Designing a nanobody against a DUF6504 domain-containing protein

The target, a DUF6504 domain-containing protein from Actinomycetota: MVTLIEEPVDVSAVFRGGRLRPTAFLWRGRRYDIRRVLGTYRLLKGRYLELHYSVMSDNPEVYELRFSTEGMSWSLVRVHSEG

The starting binder, a nanobody (VHH): DVQLVESGGGLVQAGGSLRLSCAASGFTFSDYPMYWGRQAPGKGREWVSGINADGKFTAYASSVKGRFTISRDNAKNTLYLQMNNLKPEDTALYYCVKIDYDLSIKYSTEPPIFYWGQGTQVTVSS

Folding the sequences together gives this model.
């Protein structure tokens, strides 16, 4: 099941192995520690770079985060869950 | 060649202020978003703040929101970080950071390359 969210979120990130890696996000008053980054991709929307991350926290759901260089902002794009 | 040269670091007491600068060359500065990163002793490199190409939007790590202000002067190819109300935990080597990406490639699973300056040391005494 894929649920479209498209909401701003606060994201903590570090640089690891020369790459930007999110470590936690805050969504609807809850903190989600990121245990694993499952995949990444980047795309250009016009001339602006977007960085996309599929991540897992402490539950089986997969969260897709997006960093936009146009707005300098993180968003939760969608959630993938069983059900 | 991309060059990023940070300056303005120093020793300051807790509660104090510093302004960091980064002189950029070797690319069209106004076309790229820019970032500040930092590395505290014994820790990994942490993202601190970012600013988009025209300077209209900014973002901050939660640990520095309300205390640090990122800005840029595209006419001078210079990135700034104003740091107020400094705390001992802000002690770190501060880096100017540029993301490099190919504008001819619309989609990739390859992560972009980050270019880093040599850093400027900020030390906050208690």
């Amino acid at each position: 099941m894929v649920t479209l969210i498209e909401e701003p979120v606060d994201v903590s990130a570090v640089f690891r192995g020369g790459r930007l890696r999110p470590t936690a996000f805050l969504w609807r008053g809850r903190r989600y520690d990121i245990r694993r980054v499952l995949g990444t991709y980047r795309l250009l929307k016009g001339r602006y770079l977007e960085l996309h991350y599929s991540v897992m926290s402490d539950n089986p759901e997969v969260y897709e985060l997006r960093f936009s260089t146009e707005g300098m902002s993180w968003s939760l794009v969608r959630v993938h869950s069983e059900g | 060649d991309v060059q990023l040269v940070e300056s303005g670091g120093g020793l300051v007491q807790a509660g104090g202020s510093l302004r960091l600068s980064c002189a950029a060359s070797g690319f069209t500065f106004s076309d790229y978003p820019m970032y500040w990163g930092r590395q505290a002793p014994g820790k990994g490199r942490e993202w601190v703040s970012g600013i988009n190409a025209d300077g209209k939007f900014t973002a901050y790590a939660s640990s520095v929101k309300g205390r640090f202000t990122i800005s840029r002067d595209n006419a001078k190819n210079t990135l700034y970080l104003q740091m107020n109300n400094l705390k001992p935990e802000d002690t770190a080597l501060y880096y100017c950071v540029k993301i490099d990406y190919d504008l001819s490639i619309k989609y990739s699973t390859e992560p972009p390359i980050f270019y880093w300056g040599q850093g400027t040391q900020v030390t906050v005494s208690s």

The site is built from target strands, carrying F15, R19, L20, T40 to L44, L49, L51 and F67, and from loops, including T69 to M72. At the start, the binder's CDR3 runs along target Y41 to L44, CDR1 and CDR2 meet the region around M72, and framework W47 and W116 lie against target F15. Numbering is sequential along each chain, with no antibody scheme. All structures and binding outcomes here are computed, and none is measured. Each trial changes binder residues in the running best.

Trial 1 combines Y35K in CDR1 with P112G in CDR3. Y35 rests against target F67 and M72, and P112 against target L51. Computed binding goes down sharply, and the variant has no reliable pose. Putting a charge beside greasy residues and swapping a rigid proline for flexible glycine could each be costly, but the pair cannot be separated.

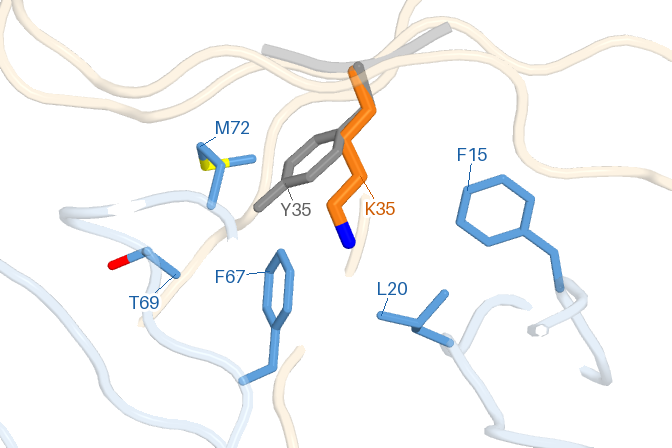
Y35K near target F15, L20, F67, T69 and M72, with the old side chain gray, the new one orange and target residues blue. These views use one predicted model apiece and draw its polar contacts as dashes; the description keeps to bonds found in a majority of the models.

Trial 2 makes D102L and S108Y in CDR3. D102 only grazes target R42 and L44, while S108 lies against R42 and pairs with it backbone to backbone. Predicted binding is greatly reduced. With no dependable pose to inspect, neither change can be singled out.

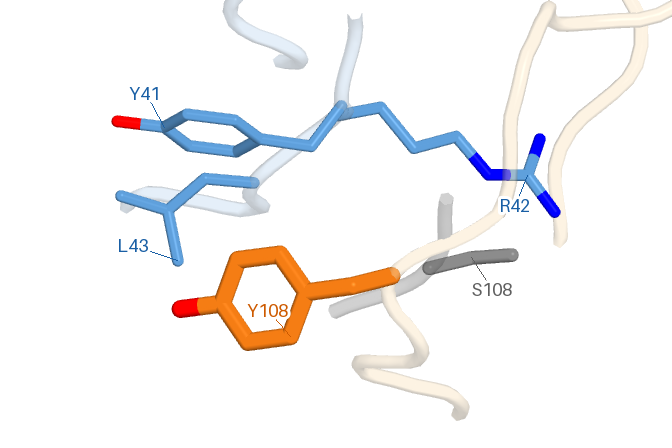
S108Y beside target Y41, R42 and L43.

Trial 3 tries S108Q with E110A, also in CDR3. S108 holds its backbone pairing with target R42, which E110 hardly reaches. The variant comes out behind in the prediction. Q108 keeps the pairing and adds a hydrogen bond to R42, so the contacts do not explain the loss. Removing a negative charge near target arginines may contribute.

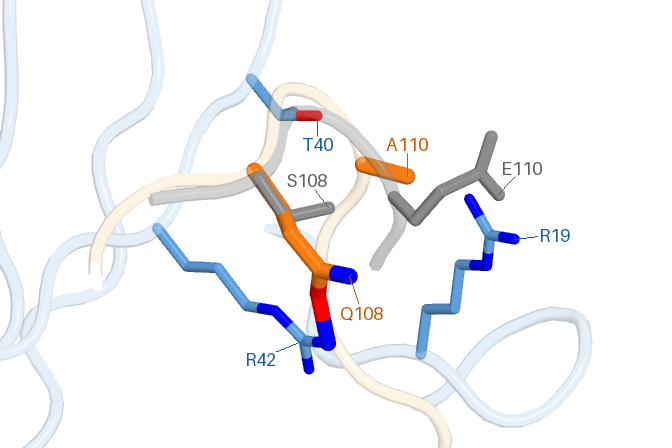
S108Q and E110A with target R19, T40 and R42.

Trial 4 is F114Y, at a CDR3 position nestled against target F15, R19 and L20. Computed binding goes up, and the change is carried forward. Y114 lies against target F15, G18 and R19, and binder Y35 now reaches F15. The hydroxyl forms no evident hydrogen bond, so the gain may come from a small adjustment in packing.

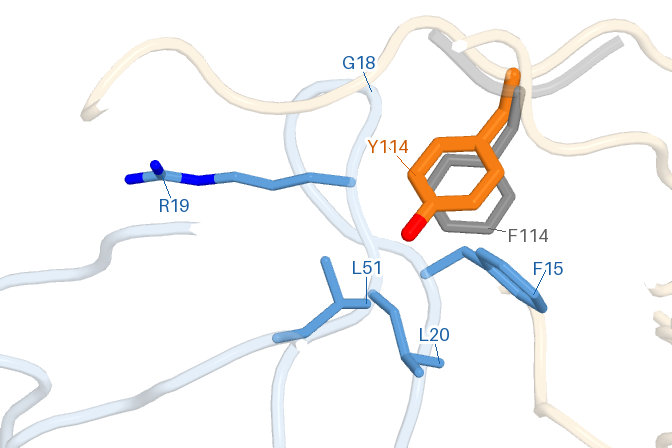
F114Y among target F15, G18, R19, L20 and L51.

Trial 5 makes G50W in CDR2, where the glycine scarcely meets target M72. The variant falls far behind in the prediction, and no pose can be trusted. Perhaps the large indole cannot be accommodated as this particular binder sits on the target.

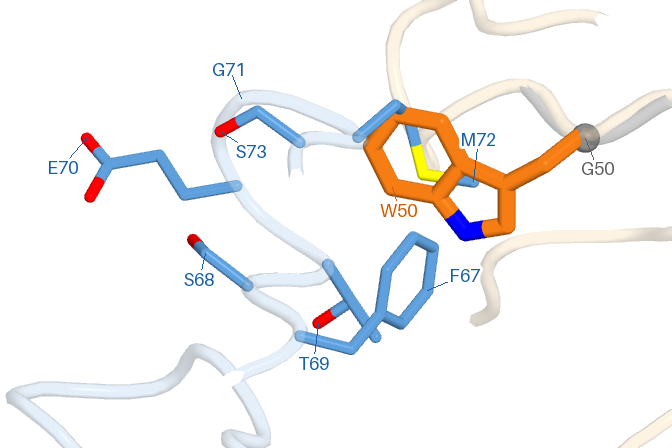
G50W laid onto the earlier design's pose, with target F67 to S73.

Trial 6 is L103R in CDR3. The leucine by now only brushes target L44 and R47. Predicted binding is improved, and R103 joins the running best. Its one notable contact is a close approach to target R47, a like charge, which does not account for the gain. Arginine may simply suit a mostly exposed position better than leucine.

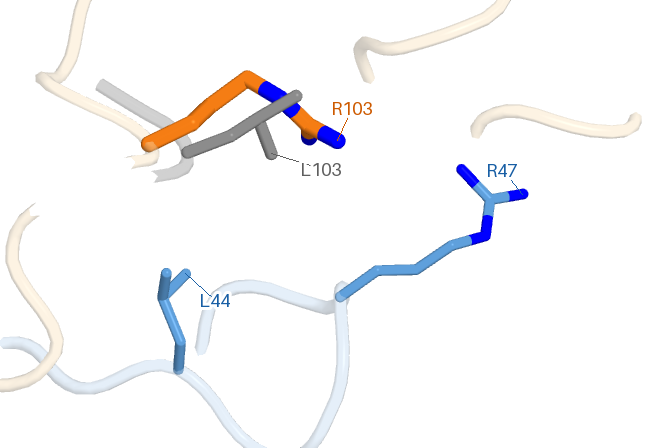
L103R near target L44 and R47.

Trial 7 pairs Y101F with S108Y in CDR3. Y101 leans on target R42, L44 and L49, and S108 pairs with R42. Computed binding goes down. F101 keeps the leucines but loses R42, while Y108 preserves the backbone pairing, and new backbone hydrogen bonds elsewhere do not compensate. Every variant with a larger residue at 108 has lost ground, hinting that small is better there, though each carries a second change.

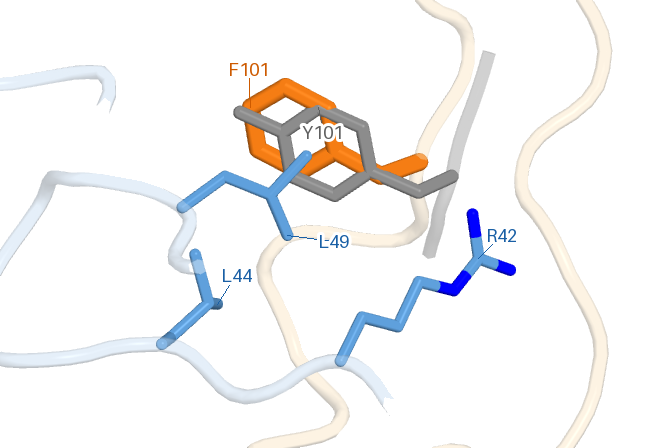
Y101F with target R42, L44 and L49.

Trial 8 makes D54Y and T58M in CDR2. D54 is at the fringe of target R47 and Y48, and T58 at the fringe of M72. Predicted binding is essentially unchanged, so neither is kept. Y54 settles against target Y48 and E70 and hydrogen bonds to E70, while M58 stays peripheral. Binder Y35 loses target M72, which may offset the additions.

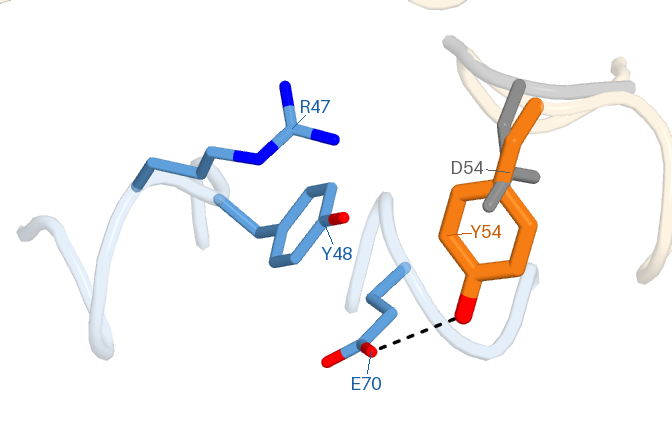
D54Y beside target R47, Y48 and E70.

Trial 9 combines P111E with Y114F in CDR3, the latter restoring the original residue. P111 touches target R19, and Y114 touches F15, G18, R19 and L20. The pair comes out ahead in the prediction and becomes the running best. E111 forms a salt bridge with R19, while F114 lies on F15 and L20 and bonds backbone to backbone with G18. The charge pairing is a plausible reason, but contacts shift across the interface and neither change is isolated.

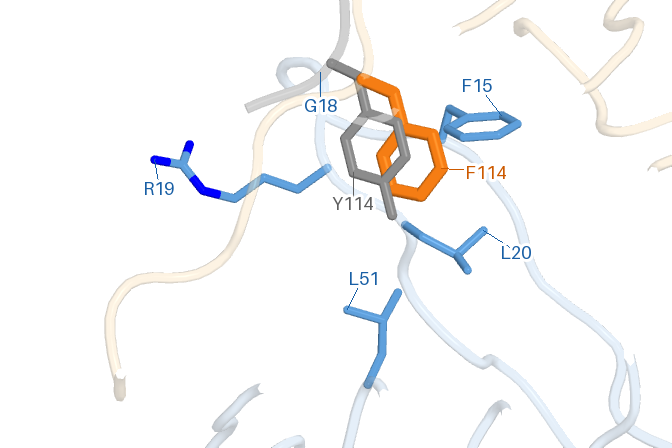
Y114F with target F15, G18, R19, L20 and L51.

Trial 10 makes G50W and A53Y in CDR2. G50 has only slight contact with target M72, and A53 with target R47. Computed binding goes up, and both changes are kept. W50 lies along target E70 and G71 and hydrogen bonds to the backbone of T69, while binder Y53 covers target R47 and Y48. Binder Y35 trades target F67 for a hydrogen bond to the backbone of G71.

The same tryptophan is very costly in trial 5, so its effect seems to depend on context. A53Y, the intervening CDR3 changes, or both may allow a seating that has room for it.

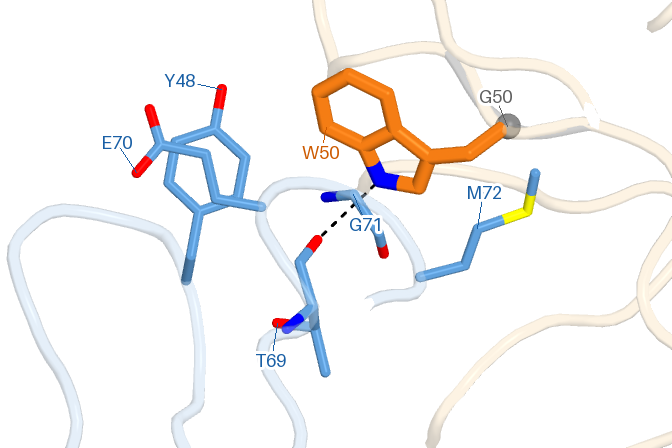
G50W with the old binder laid onto the new pose, near target Y48 and T69 to M72.

Trial 11 is K106Y, at a CDR3 residue whose backbone pairs with that of target L44. The prediction stays about level, and lysine remains. Y106 keeps the pairing and adds side-chain contact with L44. This position probably contributes mainly through its backbone, which either residue supplies.

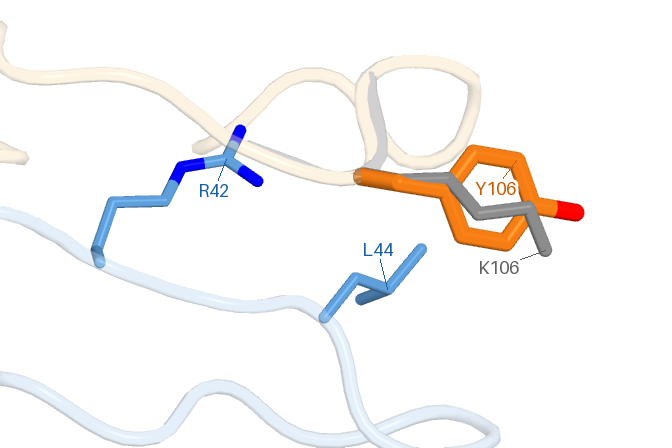
K106Y near target R42 and L44.

Trial 12 makes E111Q. The glutamate now lies against target R19 and T40, with a salt bridge to R21. Predicted binding is improved, and Q111 is carried forward. It touches target R19, T40, L51 and Y53, hydrogen bonds to the backbones of Y41 and H52, and uses its own backbone to bond with R19. An amide can both donate and accept hydrogen bonds and is easier to bury than a carboxylate, which likely lets it tuck in among the strands.

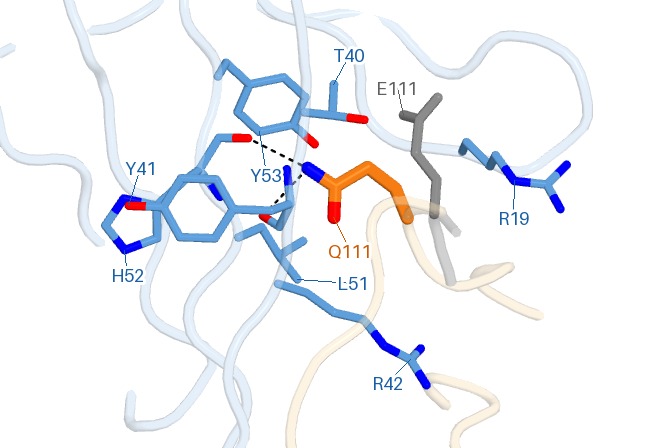
E111Q among target R19, T40, Y41, R42, L51, H52 and Y53.

Trial 13 tries Q111H, replacing the amide that bonds to the backbones of target Y41 and H52. This variant comes out behind in the prediction. H111 bonds instead to target Y53 and the backbone of L20, while binder T109 loses its bond to target T40 and binder E110 its salt bridge with R19. The rigid ring apparently cannot reproduce glutamine's reach and geometry.

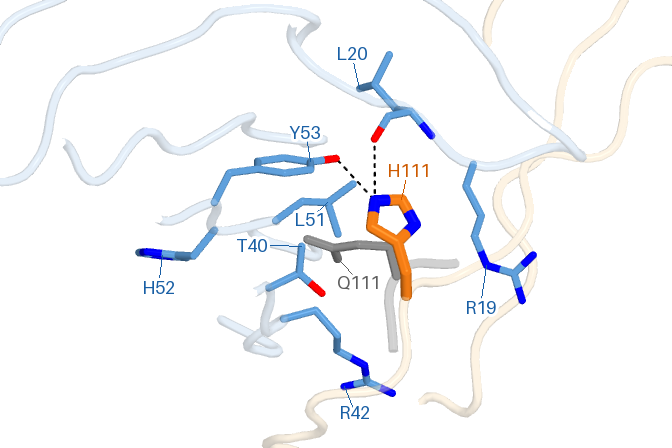
Q111H with target R19, L20, T40, R42, L51, H52 and Y53.

Trial 14 is T109N in CDR3, where the threonine's backbone hydrogen bonds to target T40. Computed binding holds roughly steady, and threonine stays. N109 makes the same bond, suggesting that the side chain matters little here.

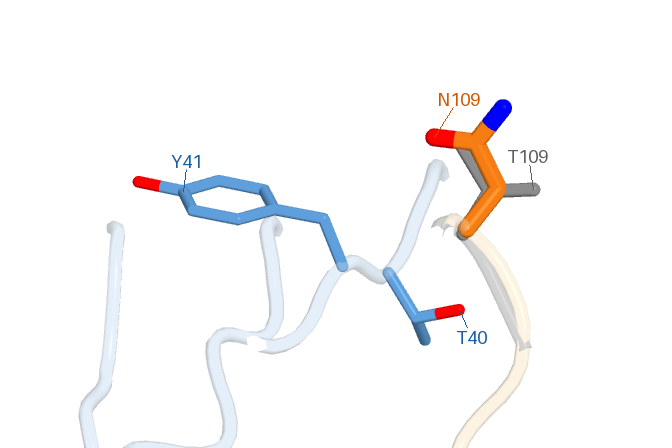
T109N beside target T40 and Y41.

Trial 15 makes Y35A in CDR1. The tyrosine rests on target M72 and hydrogen bonds to the backbone of G71. Predicted binding is reduced. A35 has no lasting target contact, and binder W50 shifts toward M72, giving up E70 and its bond to T69. Y35 therefore seems both to grip this loop and to position W50.

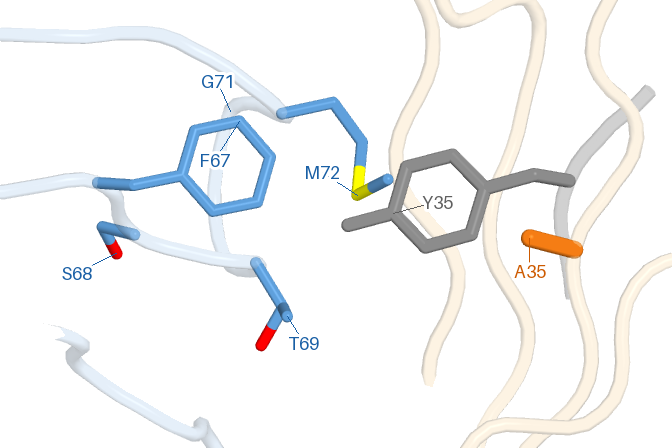
Y35A near target F67, S68, T69, G71 and M72.

Trial 16 is E110Q, at a CDR3 glutamate that lies against target R19 and forms a salt bridge with it. Predicted binding is much the same, and glutamate is retained. Q110 hydrogen bonds to R19, and its backbone bonds to target R42, so neutral polar contacts can apparently stand in for the charge pair.

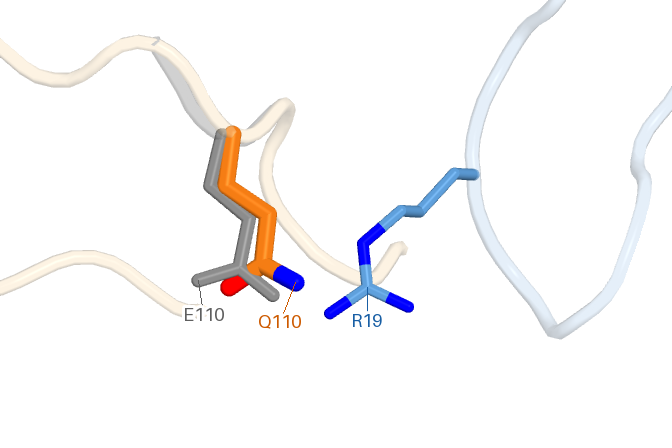
E110Q beside target R19.

The best design overall comes from trial 12 and differs from the start by G50W, A53Y, L103R and P111Q. It comes out far ahead of the start in the prediction, with a confidently modelled interface.

Its sequence: DVQLVESGGGLVQAGGSLRLSCAASGFTFSDYPMYWGRQAPGKGREWVSWINYDGKFTAYASSVKGRFTISRDNAKNTLYLQMNNLKPEDTALYYCVKIDYDRSIKYSTEQPIFYWGQGTQVTVSS

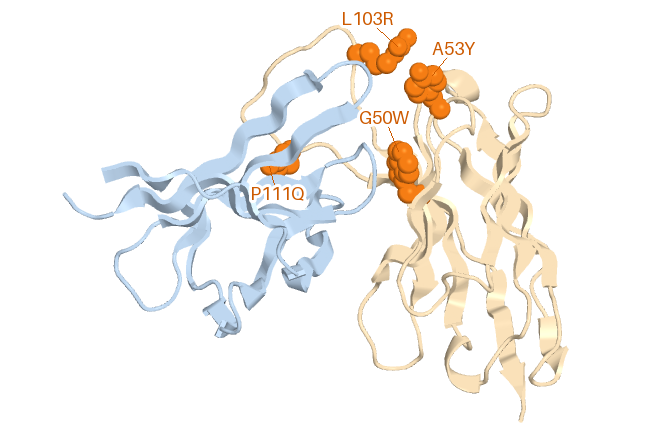
The whole final complex, with the target pale blue, the binder pale orange and the side chains that differ from the start as orange spheres.

The predictions favor a CDR3 whose backbone follows target T40 to L44 through binder positions 106, 108 and 109. Side chains at 106 and 109 have some latitude, while serine is the safest choice at 108. Position 111 does best with glutamine, reaching the backbones of target Y41 and H52, and 110 can meet target R19 with either an acid or an amide. Arginine is favored over leucine at 103, for unclear reasons.

Around this polar core, the modelled interface relies on rings. Binder W47, W116 and an aromatic residue at 114 cover target F15, while binder Y101 and P112 meet the target's leucine patch of L44, L49 and L51. Binder Y35 and W50 hold the target's T69 to M72 loop, with binder Y53 against target R47 and Y48.

The predictions argue against stripping the ring from 35, placing histidine at 111, or introducing W50 without the surroundings that accompany it here. They also give no reason to prize added contacts or salt bridges for their own sake, since several leave computed binding no better.